# An antibody Fv against a ribosomal subunit interface protein

A phenylalanine on one strand of the target offers an aromatic surface amid largely charged and polar neighbours. The target is a ribosomal subunit interface protein from Candidatus Woesebacteria, possibly a single domain of it, and the binder is an antibody Fv. All structures here are computed, and every binding outcome is a prediction drawn from them, not a measurement.

Target: MKIDIKTKDLEITEYIQKLVQKKLVSKIDRVTKNLTDDEKKATLRLKKRSRWGFRVNLSMWLPGKHHIFSEEIHKDLQSALVNLREEVISQIKEYKEKHNK

Starting Fv: VH: EVQLQESGPSLVKPSQTLSLTCSVTGDSFIGGFWSWIRKFPGNKLEYMGYIALRGTTYYHPSLKSRISITRDTSKNQYYLQLNSVTTEDTATYYCASGADDVWGAGTTVTVSS VL: DIVLTQSPATLSVTPGDSVSLSCRASQSIGDELHWYQQKSHESPRLLIKYATELESGIPSRFSGSGSGTDFTLSINSVETEDFGMYFCQQAYLHPRTFGGGTKLEIK

A model of the two together, with the target as the first chain:
């Protein structure tokens, strides 16, 4: 997939890029193998919250002008990304079911 | 296109429960968060909360004790319940999609005895 | 809660004028500021997301600038269809909050 990573109060490090690839991108790619990278473009926004924890959100477009959006807040970034992944995969599965009926 | 349509009563008595339905129709899929937002007389907007596809909710802290947002994905419907309403809950109520980029037309609810 | 203060409350202009609408946040919100337009009897319409990103289908005469606490929506050469209410929204912290609005009206 094509993913644009944007951050606030958090540096994009090699660790962050690898974490996003491992915990989010690779799993989404597995459930979207029938789509080219141009057909699954996303923006991932990562923010370290001033008081506590992390907010992550994903905006993703699928063919036919279908939009997937999810947001998660968690005290640690890895857990926020895992929760975000599970919500996104659930939306992808619902999208597939509605378009295969 | 995707259309959102709010429905429910236009008049509710104080102390009762306000119940609204958001119906989602159209050819395109929009998944993710489904939000409820209200606009008070005088144009003040308040973000009330959202529900995610997997059922996770967020509620505005001032409403947390009396708000409920639920859904029925088989009907493409999202629901707002606001318990123990007062005249201060008089507003136009909107539902909105995930990133607040598609809004319904709004439904005006008056709380009056 | 993060308070957004919009100014002016009302802005009276002649079509063709260029205008700027201000939104100020009570604390730094980075670029997490969105702009909406609401005309009479219409739903709110997203114009600008993340302070500067023009939403698809919005005319290029609209632009956004700023970061941190001070944000501006600019309209270059106002058209008659631009009159109405303009709201800013922050998505930096929950609850998401809105400004009080600026009414753009014909002079």
């Amino acid at each position: 997939m094509k993913i644009d990573i944007k951050t606030k109060d958090l540096e994009i490090t090699e660790y962050i890029q690898k974490l996003v690839q491992k915990k989010l991108v690779s799993k989404i790619d597995r459930v979207t193998k029938n789509l080219t990278d141009d057909e699954k473009k996303a923006t991932l926004r990562l923010k370290k919250r001033s008081r506590w924890g992390f907010r992550v959100n994903l905006s993703m477009w699928l063919p036919g002008k279908h939009h997937i959006f999810s947001e998660e807040i968690h005290k640690d970034l890895q857990s926020a990304l895992v929760n975000l992944r599970e919500e996104v995969i659930s939306q992808i599965k619902e999208y597939k079911e509605k378009h295969n009926k | 296109e995707v259309q959102l349509q709010e429905s429910g009563p236009s008049l509710v008595k104080p102390s009762q429960t306000l119940s609204l339905t958001c119906s989602v129709t159209g050819d395109s899929f929009i998944g993710g968060f489904w939000s409820w937002i209200r606009k008070f007389p005088g144009n003040k907007l308040e973000y009330m909360g959202y529900i995610a596809l997997r059922g996770t909710t967020y509620y505005h802290p001032s409403l947390k004790s009396r708000i409920s947002i639920t859904r029925d994905t088989s009907k493409n419907q999202y629901y707002l319940q606001l318990n123990s309403v007062t005249t201060e809950d008089t507003a136009t109520y909107y539902c909105a999609s995930g990133a607040d980029d598609v809004w319904g037309a709004g439904t005006t609810v008056t709380v009056s005895s | 809660d993060i308070v957004l203060t919009q100014s002016p409350a009302t802005l009276s202009v002649t079509p063709g004028d260029s205008v700027s609408l201000s939104c100020r946040a009570s604390q730094s919100i980075g670029d997490e500021l969105h702009w909406y337009q609401q005309k009479s009897h219409e739903s709110p319409r997203l114009l600008i997301k993340y302070a500067t990103e023009l939403e698809s289908g919005i005319p290029s005469r609209f632009s956004g600038s700023g970061s941190g606490t001070d944000f501006t929506l600019s309209i270059n050469s106002v058209e008659t269809e631009d009159f109405g209410m303009y709201f800013c929204q922050q998505a930096y912290l929950h609850p998401r909050t809105f400004g009080g609005g600026t009414k753009l009206e014909i002079k």

Numbering is sequential along each chain, not a standard antibody scheme. Binder residues are marked heavy or light, and unmarked residues are the target's. Each mutant is made from the baseline, the best design so far, and compared with it.

At the start, the heavy chain covers the strand bearing F69 and the helix bearing E87, Q91 and E94. Acidic light-chain residues pair with K6, R45 and R55.

## The F69 strand and the neighbouring helix

The mutant combining heavy F33Y, heavy A99S and light H94N is predicted to bind less well than the baseline. Heavy F33 (CDR-H1) packs against F69, S70 and E71, heavy A99 (CDR-H3) rests on F69, and light H94 (CDR-L3) hydrogen-bonds to E71. The mutant cannot be placed reliably. New hydroxyls may suit the aromatic patch poorly, but no swap is tested separately.

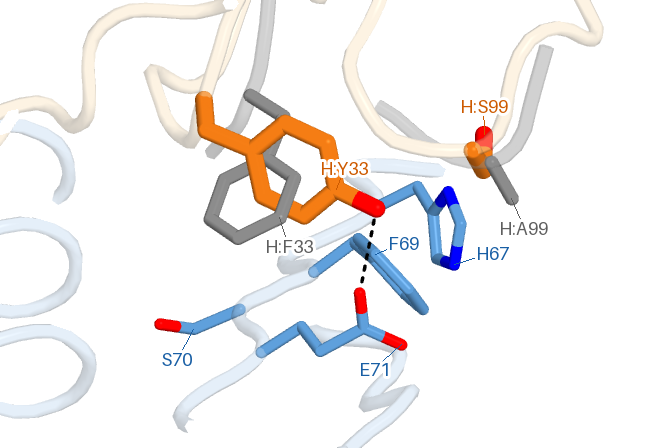
Heavy F33Y and A99S beside target F69, S70 and E71, with old side chains gray, new ones orange and target residues blue. The close-ups each come from a single predicted structure, whose polar contacts are dashed; a bond that most other predictions lack is treated as absent in the text.

Introduced together, heavy L53I, heavy R54L and light L93M lower the predicted affinity. In CDR-H2, heavy L53 lies against S90, Q91 and E94, and heavy R54 against E86, E87 and S90, while light L93 only grazes the target. No dependable pose emerges. Losing a positive charge beside glutamates is a plausible cause.

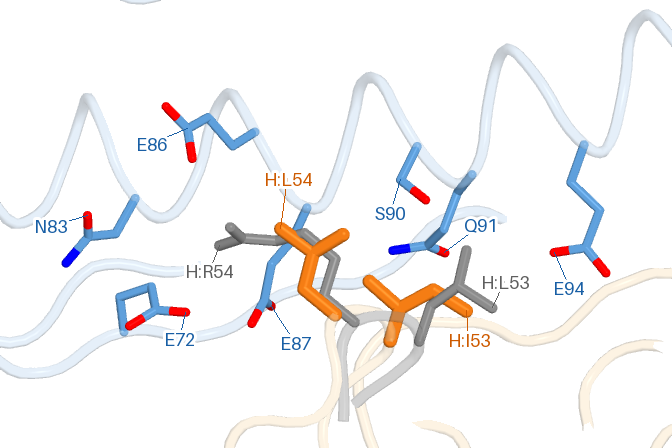
Heavy R54L and L53I with target E86, E87, S90, Q91 and E94.

When heavy A52Y is modelled, the complex is stabilized. The CDR-H2 alanine scarcely reaches E87, whereas tyrosine packs against S70 and E87 and hydrogen-bonds to the E71 backbone. Its ring and hydroxyl appear to span the gap between helix and strand, although heavy R54 loses its packing on E86 and S90. This mutant becomes the baseline.

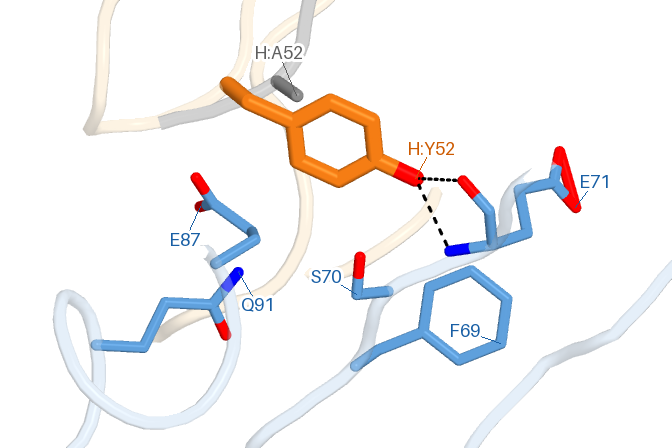
Heavy A52Y with target S70, E71 and E87.

## CDR-H1 and the charged contacts

With heavy F29L, heavy R54K and light E53D, the predicted complex is much weaker. In the baseline, heavy F29 sits among H66, I68, Q91, E94 and Y95, heavy R54 forms salt bridges with E72 and E87, and light E53 (CDR-L2) pairs with R45. The mutant's placement is uncertain. The charges survive, so the lost ring or shortened reach may matter.

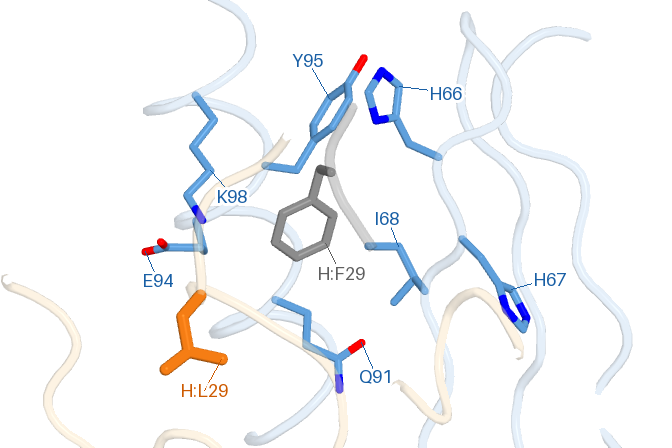
Heavy F29L laid onto the baseline pose, with target H66, I68, Q91, E94 and Y95.

The heavy I30T mutant's predicted binding falls far below that of this baseline. The CDR-H1 isoleucine only brushes H67, and the smaller, more polar threonine yields no trustworthy pose. So marginal a contact does not explain the loss.

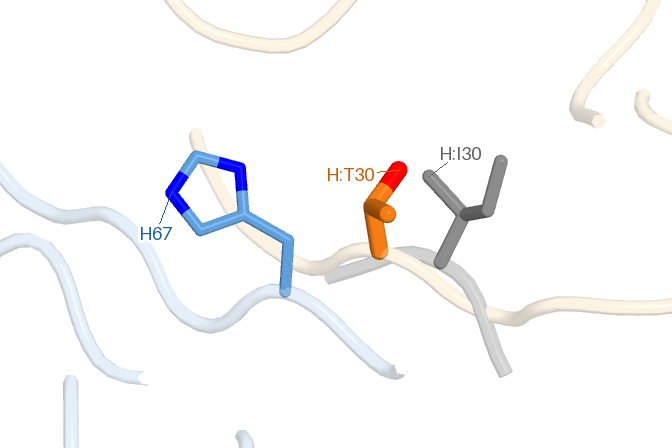
Heavy I30T beside target H67.

Introduced into CDR-L1, light D31P severely compromises the predicted affinity. The aspartate forms a salt bridge with K47 in the baseline, and the proline mutant has no well-defined pose. Proline removes the charge and constrains the backbone, and either could be responsible.

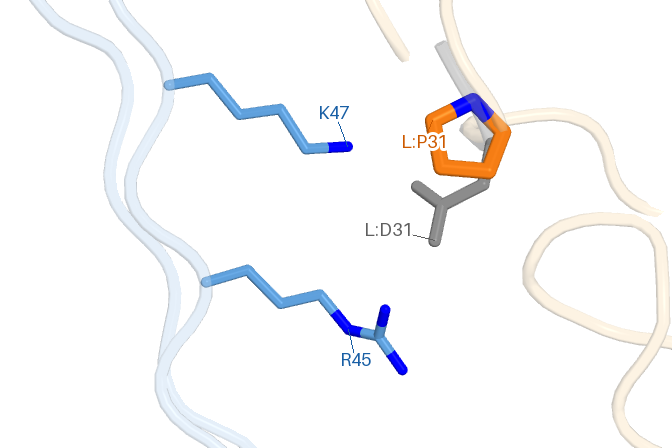
Light D31P laid onto the baseline pose, with target R45 and K47.

When heavy S28G, F29V and G32L are modelled together, the complex is strongly destabilized. Heavy S28 skims G64 and H66, heavy F29 packs between strand and helix, and the heavy G32 backbone hydrogen-bonds to Q91. The mutant cannot be positioned with confidence. Valine offers less surface than phenylalanine, and leucine may crowd the loop where glycine approaches the target.

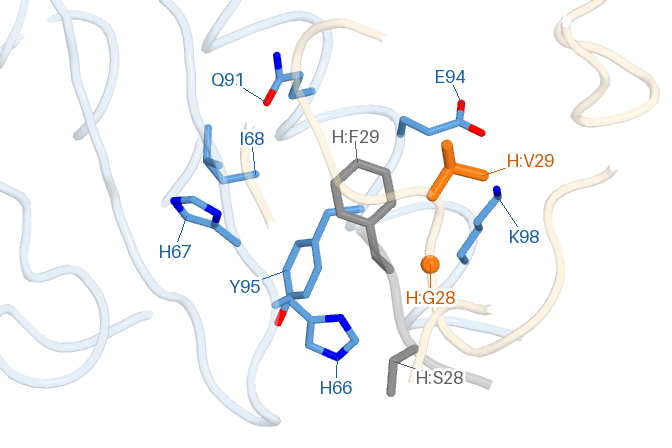
Heavy F29V and S28G laid onto the baseline pose, with target H66, I68, Q91 and Y95.

## The helix face and the light-chain loops

When heavy L53F and A99K are introduced, the predicted complex is tighter. Heavy F53 keeps the leucine's packing on S90, Q91 and E94 and its backbone hydrogen bond to E87, while heavy K99 rests on F69 as alanine did. Heavy R54 regains E86 and S90, but heavy F29 loses its packing on Q91 and Y95 and its hydrogen bond to H66. Larger side chains may cover the same surfaces more fully, though neither can be credited alone. Both swaps enter the baseline.

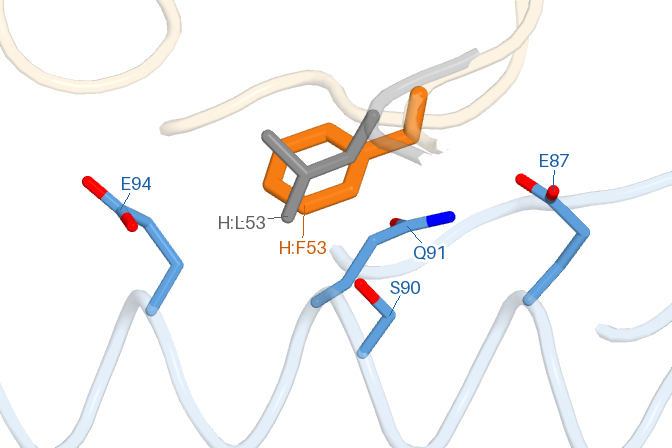
Heavy L53F with target E87, S90, Q91 and E94.

The light L93E mutant's predicted binding roughly matches the baseline's. The CDR-L3 leucine has no lasting contact, whereas glutamate forms a salt bridge with R51. Heavy R54 also gains a bridge to E72 while leaving S90. An ion pair on a target loop may barely repay the cost of shedding water, and the swap is not kept.

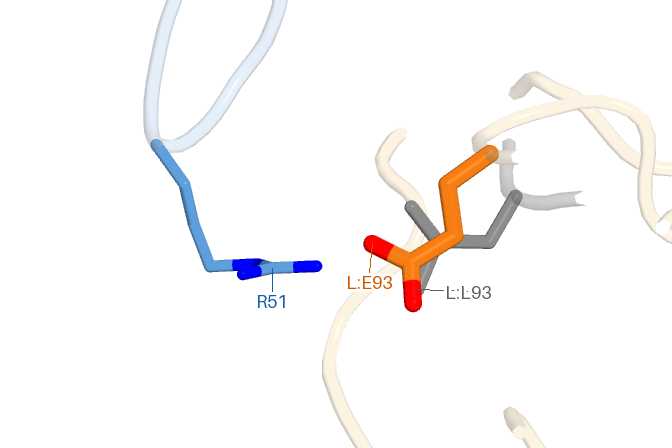
Light L93E beside target R51.

Introduced together, heavy I30D, light G30V and light Y50R sharply reduce the predicted affinity. Heavy I30 and light G30 lightly touch H67 and S50 respectively, and light Y50 (CDR-L2) packs against R55. No reliable pose is found. An arginine facing R55 could be repelled, though the other swaps may contribute.

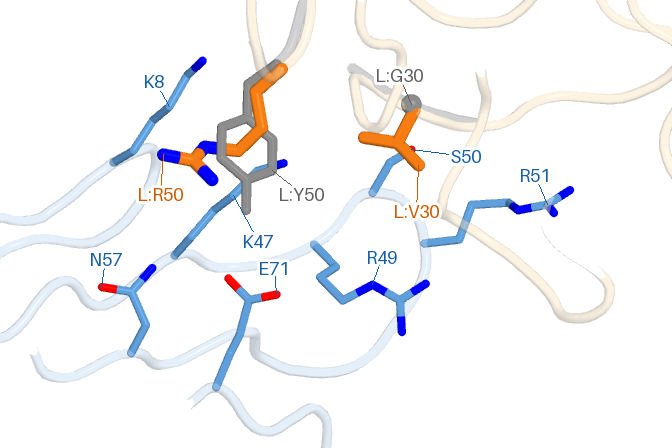
Light Y50R and G30V laid onto the baseline pose, with target K47, R49, S50 and E71.

When heavy D27F, heavy Y52P and light Y92F are modelled, the complex is destabilized. Heavy D27 grazes G64 and K65, while its replacement holds no contact. Light F92 retains the tyrosine's interactions with R49 and adds packing on W52. Heavy P52, however, loses the hydrogen bond to the E71 backbone and the packing on E72 and E87. Given the earlier gain from heavy A52Y, this is the likeliest cause.

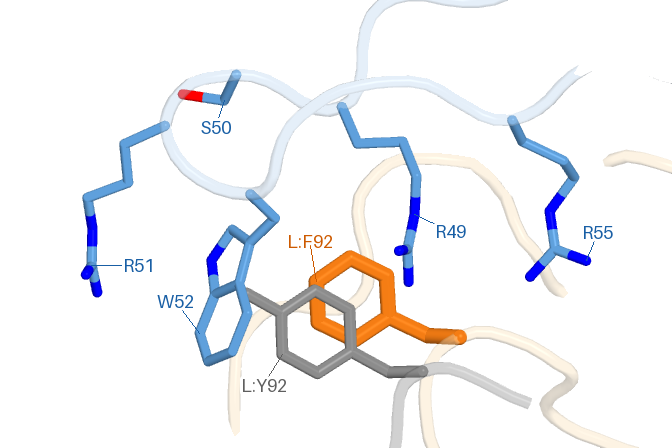
Light Y92F with target R49, S50, R51 and W52.

With heavy I30L, light E32D and light Y50Q, the predicted complex is weaker. Heavy L30 packs on Y95, where isoleucine only skimmed H67. Light E32 (CDR-L1) forms salt bridges with K47, R49 and R55, but the shorter aspartate loses R49. Light Q50 trades aromatic packing on R55 for a hydrogen bond to K47. This basic cluster seems to reward reach and surface as well as charge.

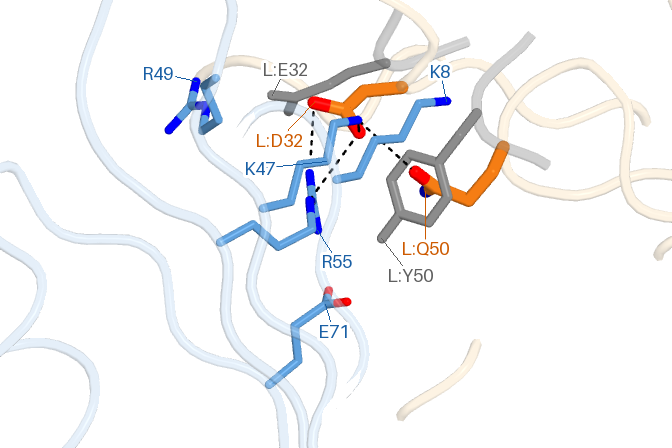
Light E32D and Y50Q with target K47, R49 and R55.

## CDR-H3, CDR-H1 and the interface margins

The heavy G98D mutant is predicted to bind far less well than the baseline. The CDR-H3 glycine just touches F69, and aspartate makes no persistent contact, although heavy K99 gains a hydrogen bond to the H67 backbone. These changes hardly explain so large a loss. An unpaired charge near the ring, or a loop that needs glycine's flexibility, might do so.

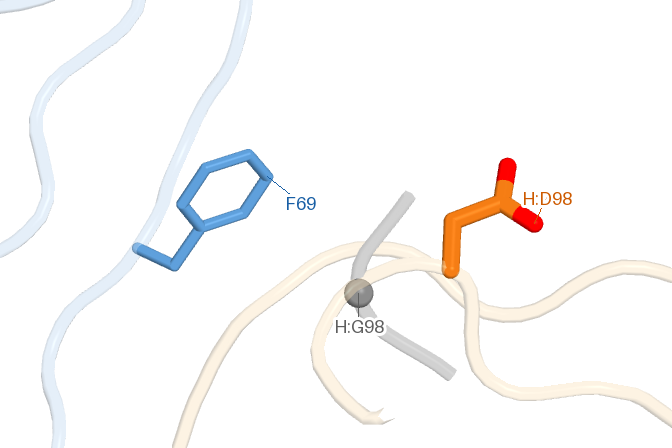
Heavy G98D beside target F69.

Introduced together, heavy G31Q, light D31N and light Y92F greatly lower the predicted affinity. Heavy G31 lies close to H67, F69 and Q91, light D31 now pairs with K8 and K47, and light Y92 engages R49. The mutant's pose is unresolved. Light F92 kept its contacts in the earlier mutant, so crowding by glutamine or loss of the aspartate's charge seems more likely.

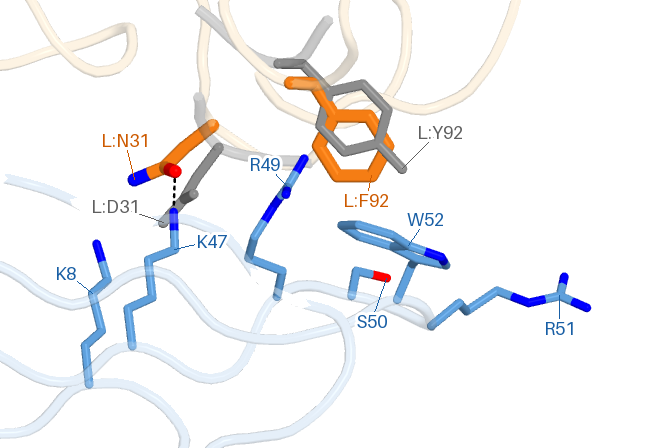
Light Y92F and D31N with target K8, K47, R49 and W52.

When heavy F29Y, F33M and R54Y are modelled, the complex is markedly destabilized. In the baseline, heavy F29 packs on H66, heavy F33 only brushes F69 and E71, and heavy R54 lies along the helix, paired with E87. No convincing placement results. Tyrosine cannot replace that salt bridge, but the CDR-H1 swaps may share the blame.

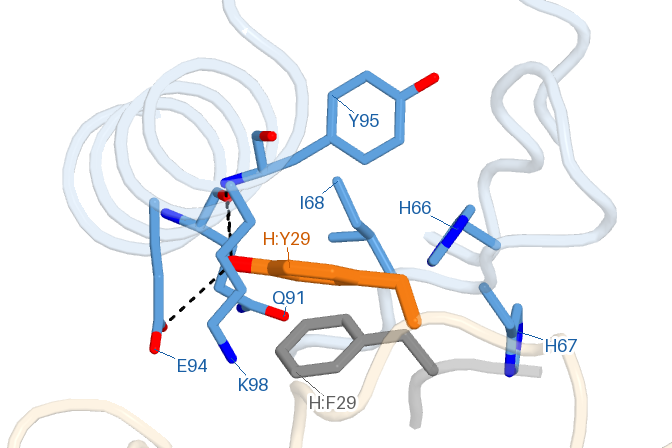
Heavy F29Y with target H66, I68, Q91 and Y95.

When heavy I30T and D101N are introduced, the predicted complex is much weaker. Heavy I30 makes only glancing contact with H67, and heavy D101 (CDR-H3) has no regular target partner. The mutant cannot be placed with any certainty. The result echoes heavy I30T alone, and the contacts again offer no explanation.

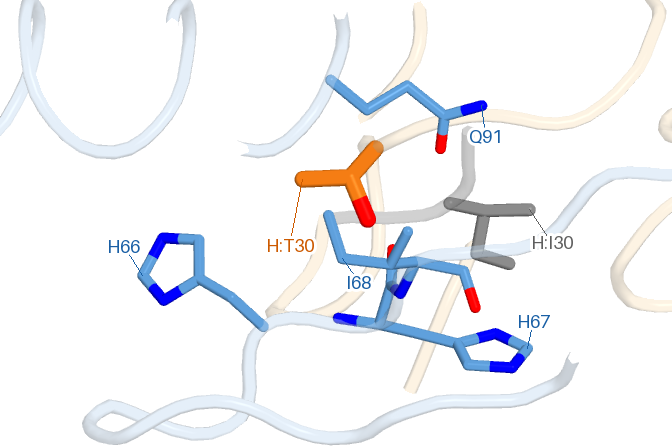
Heavy I30T laid onto the baseline pose, with target H66, H67, I68 and Q91.

The mutant combining heavy I30T, light L93E and light P95I is predicted to bind far better than the baseline. Heavy T30 now packs against H67, and the heavy R54 backbone gains a hydrogen bond to E87. Neither CDR-L3 position contacts the target consistently, before or after. Since heavy I30T featured in large losses and light L93E alone was neutral, replacing the proline may reshape the loop and let the Fv settle differently. Light P95I is never tested alone, however, so the gain belongs to the combination, which is kept.

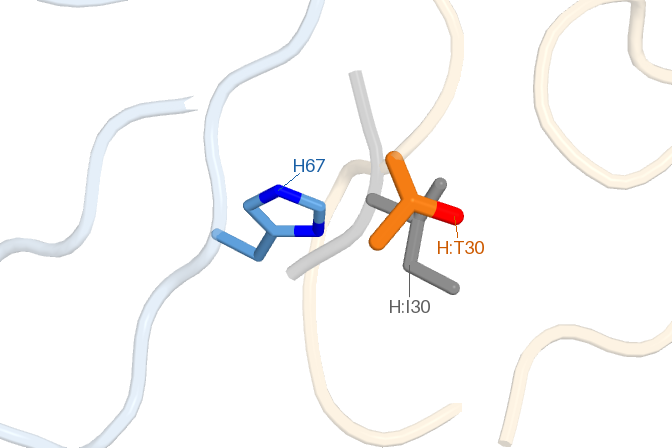
Heavy I30T beside target H67.

## What the target asks of a binder

This last mutant is the best overall, with a confidently modelled interface and predicted binding far above the starting design's. It carries heavy I30T, A52Y, L53F and A99K, and light L93E and P95I.

Final Fv: VH: EVQLQESGPSLVKPSQTLSLTCSVTGDSFTGGFWSWIRKFPGNKLEYMGYIYFRGTTYYHPSLKSRISITRDTSKNQYYLQLNSVTTEDTATYYCASGKDDVWGAGTTVTVSS VL: DIVLTQSPATLSVTPGDSVSLSCRASQSIGDELHWYQQKSHESPRLLIKYATELESGIPSRFSGSGSGTDFTLSINSVETEDFGMYFCQQAYEHIRTFGGGTKLEIK

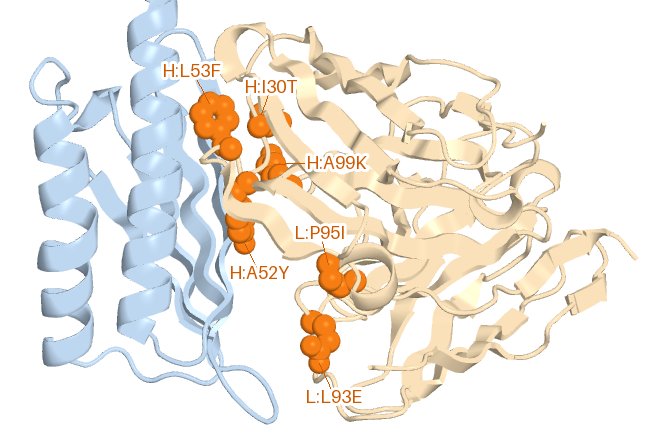
The whole final complex, with the target pale blue, the binder pale orange and side chains that differ from the start as orange spheres.

On the heavy chain, the predictions favor a CDR-H2 that joins strand to helix. Tyrosine at heavy 52, the only swap to improve predicted binding alone, reaches E71, E72 and E87. Heavy 53 suits a large hydrophobic side chain over S90, Q91 and E94, and heavy 54 an arginine for E72 and E87. Lysine is accommodated at heavy 99, against F69.

On the light chain, they favor acids and aromatics facing the target's basic patch: light D31 for K8 and K47, the longer light E32 for K47, R49 and R55, light Y50 against R55, and light Y92 along the R49–W52 loop. Heavy T30 is supported only alongside light E93 and I95.

The predictions discourage aspartate at heavy 98 and proline at light 31. More tentatively, because these swaps come in groups, they argue against replacing heavy F29 or R54, enlarging heavy G31 or G32, shortening the light chain's acidic side chains, or directing positive charge at R55.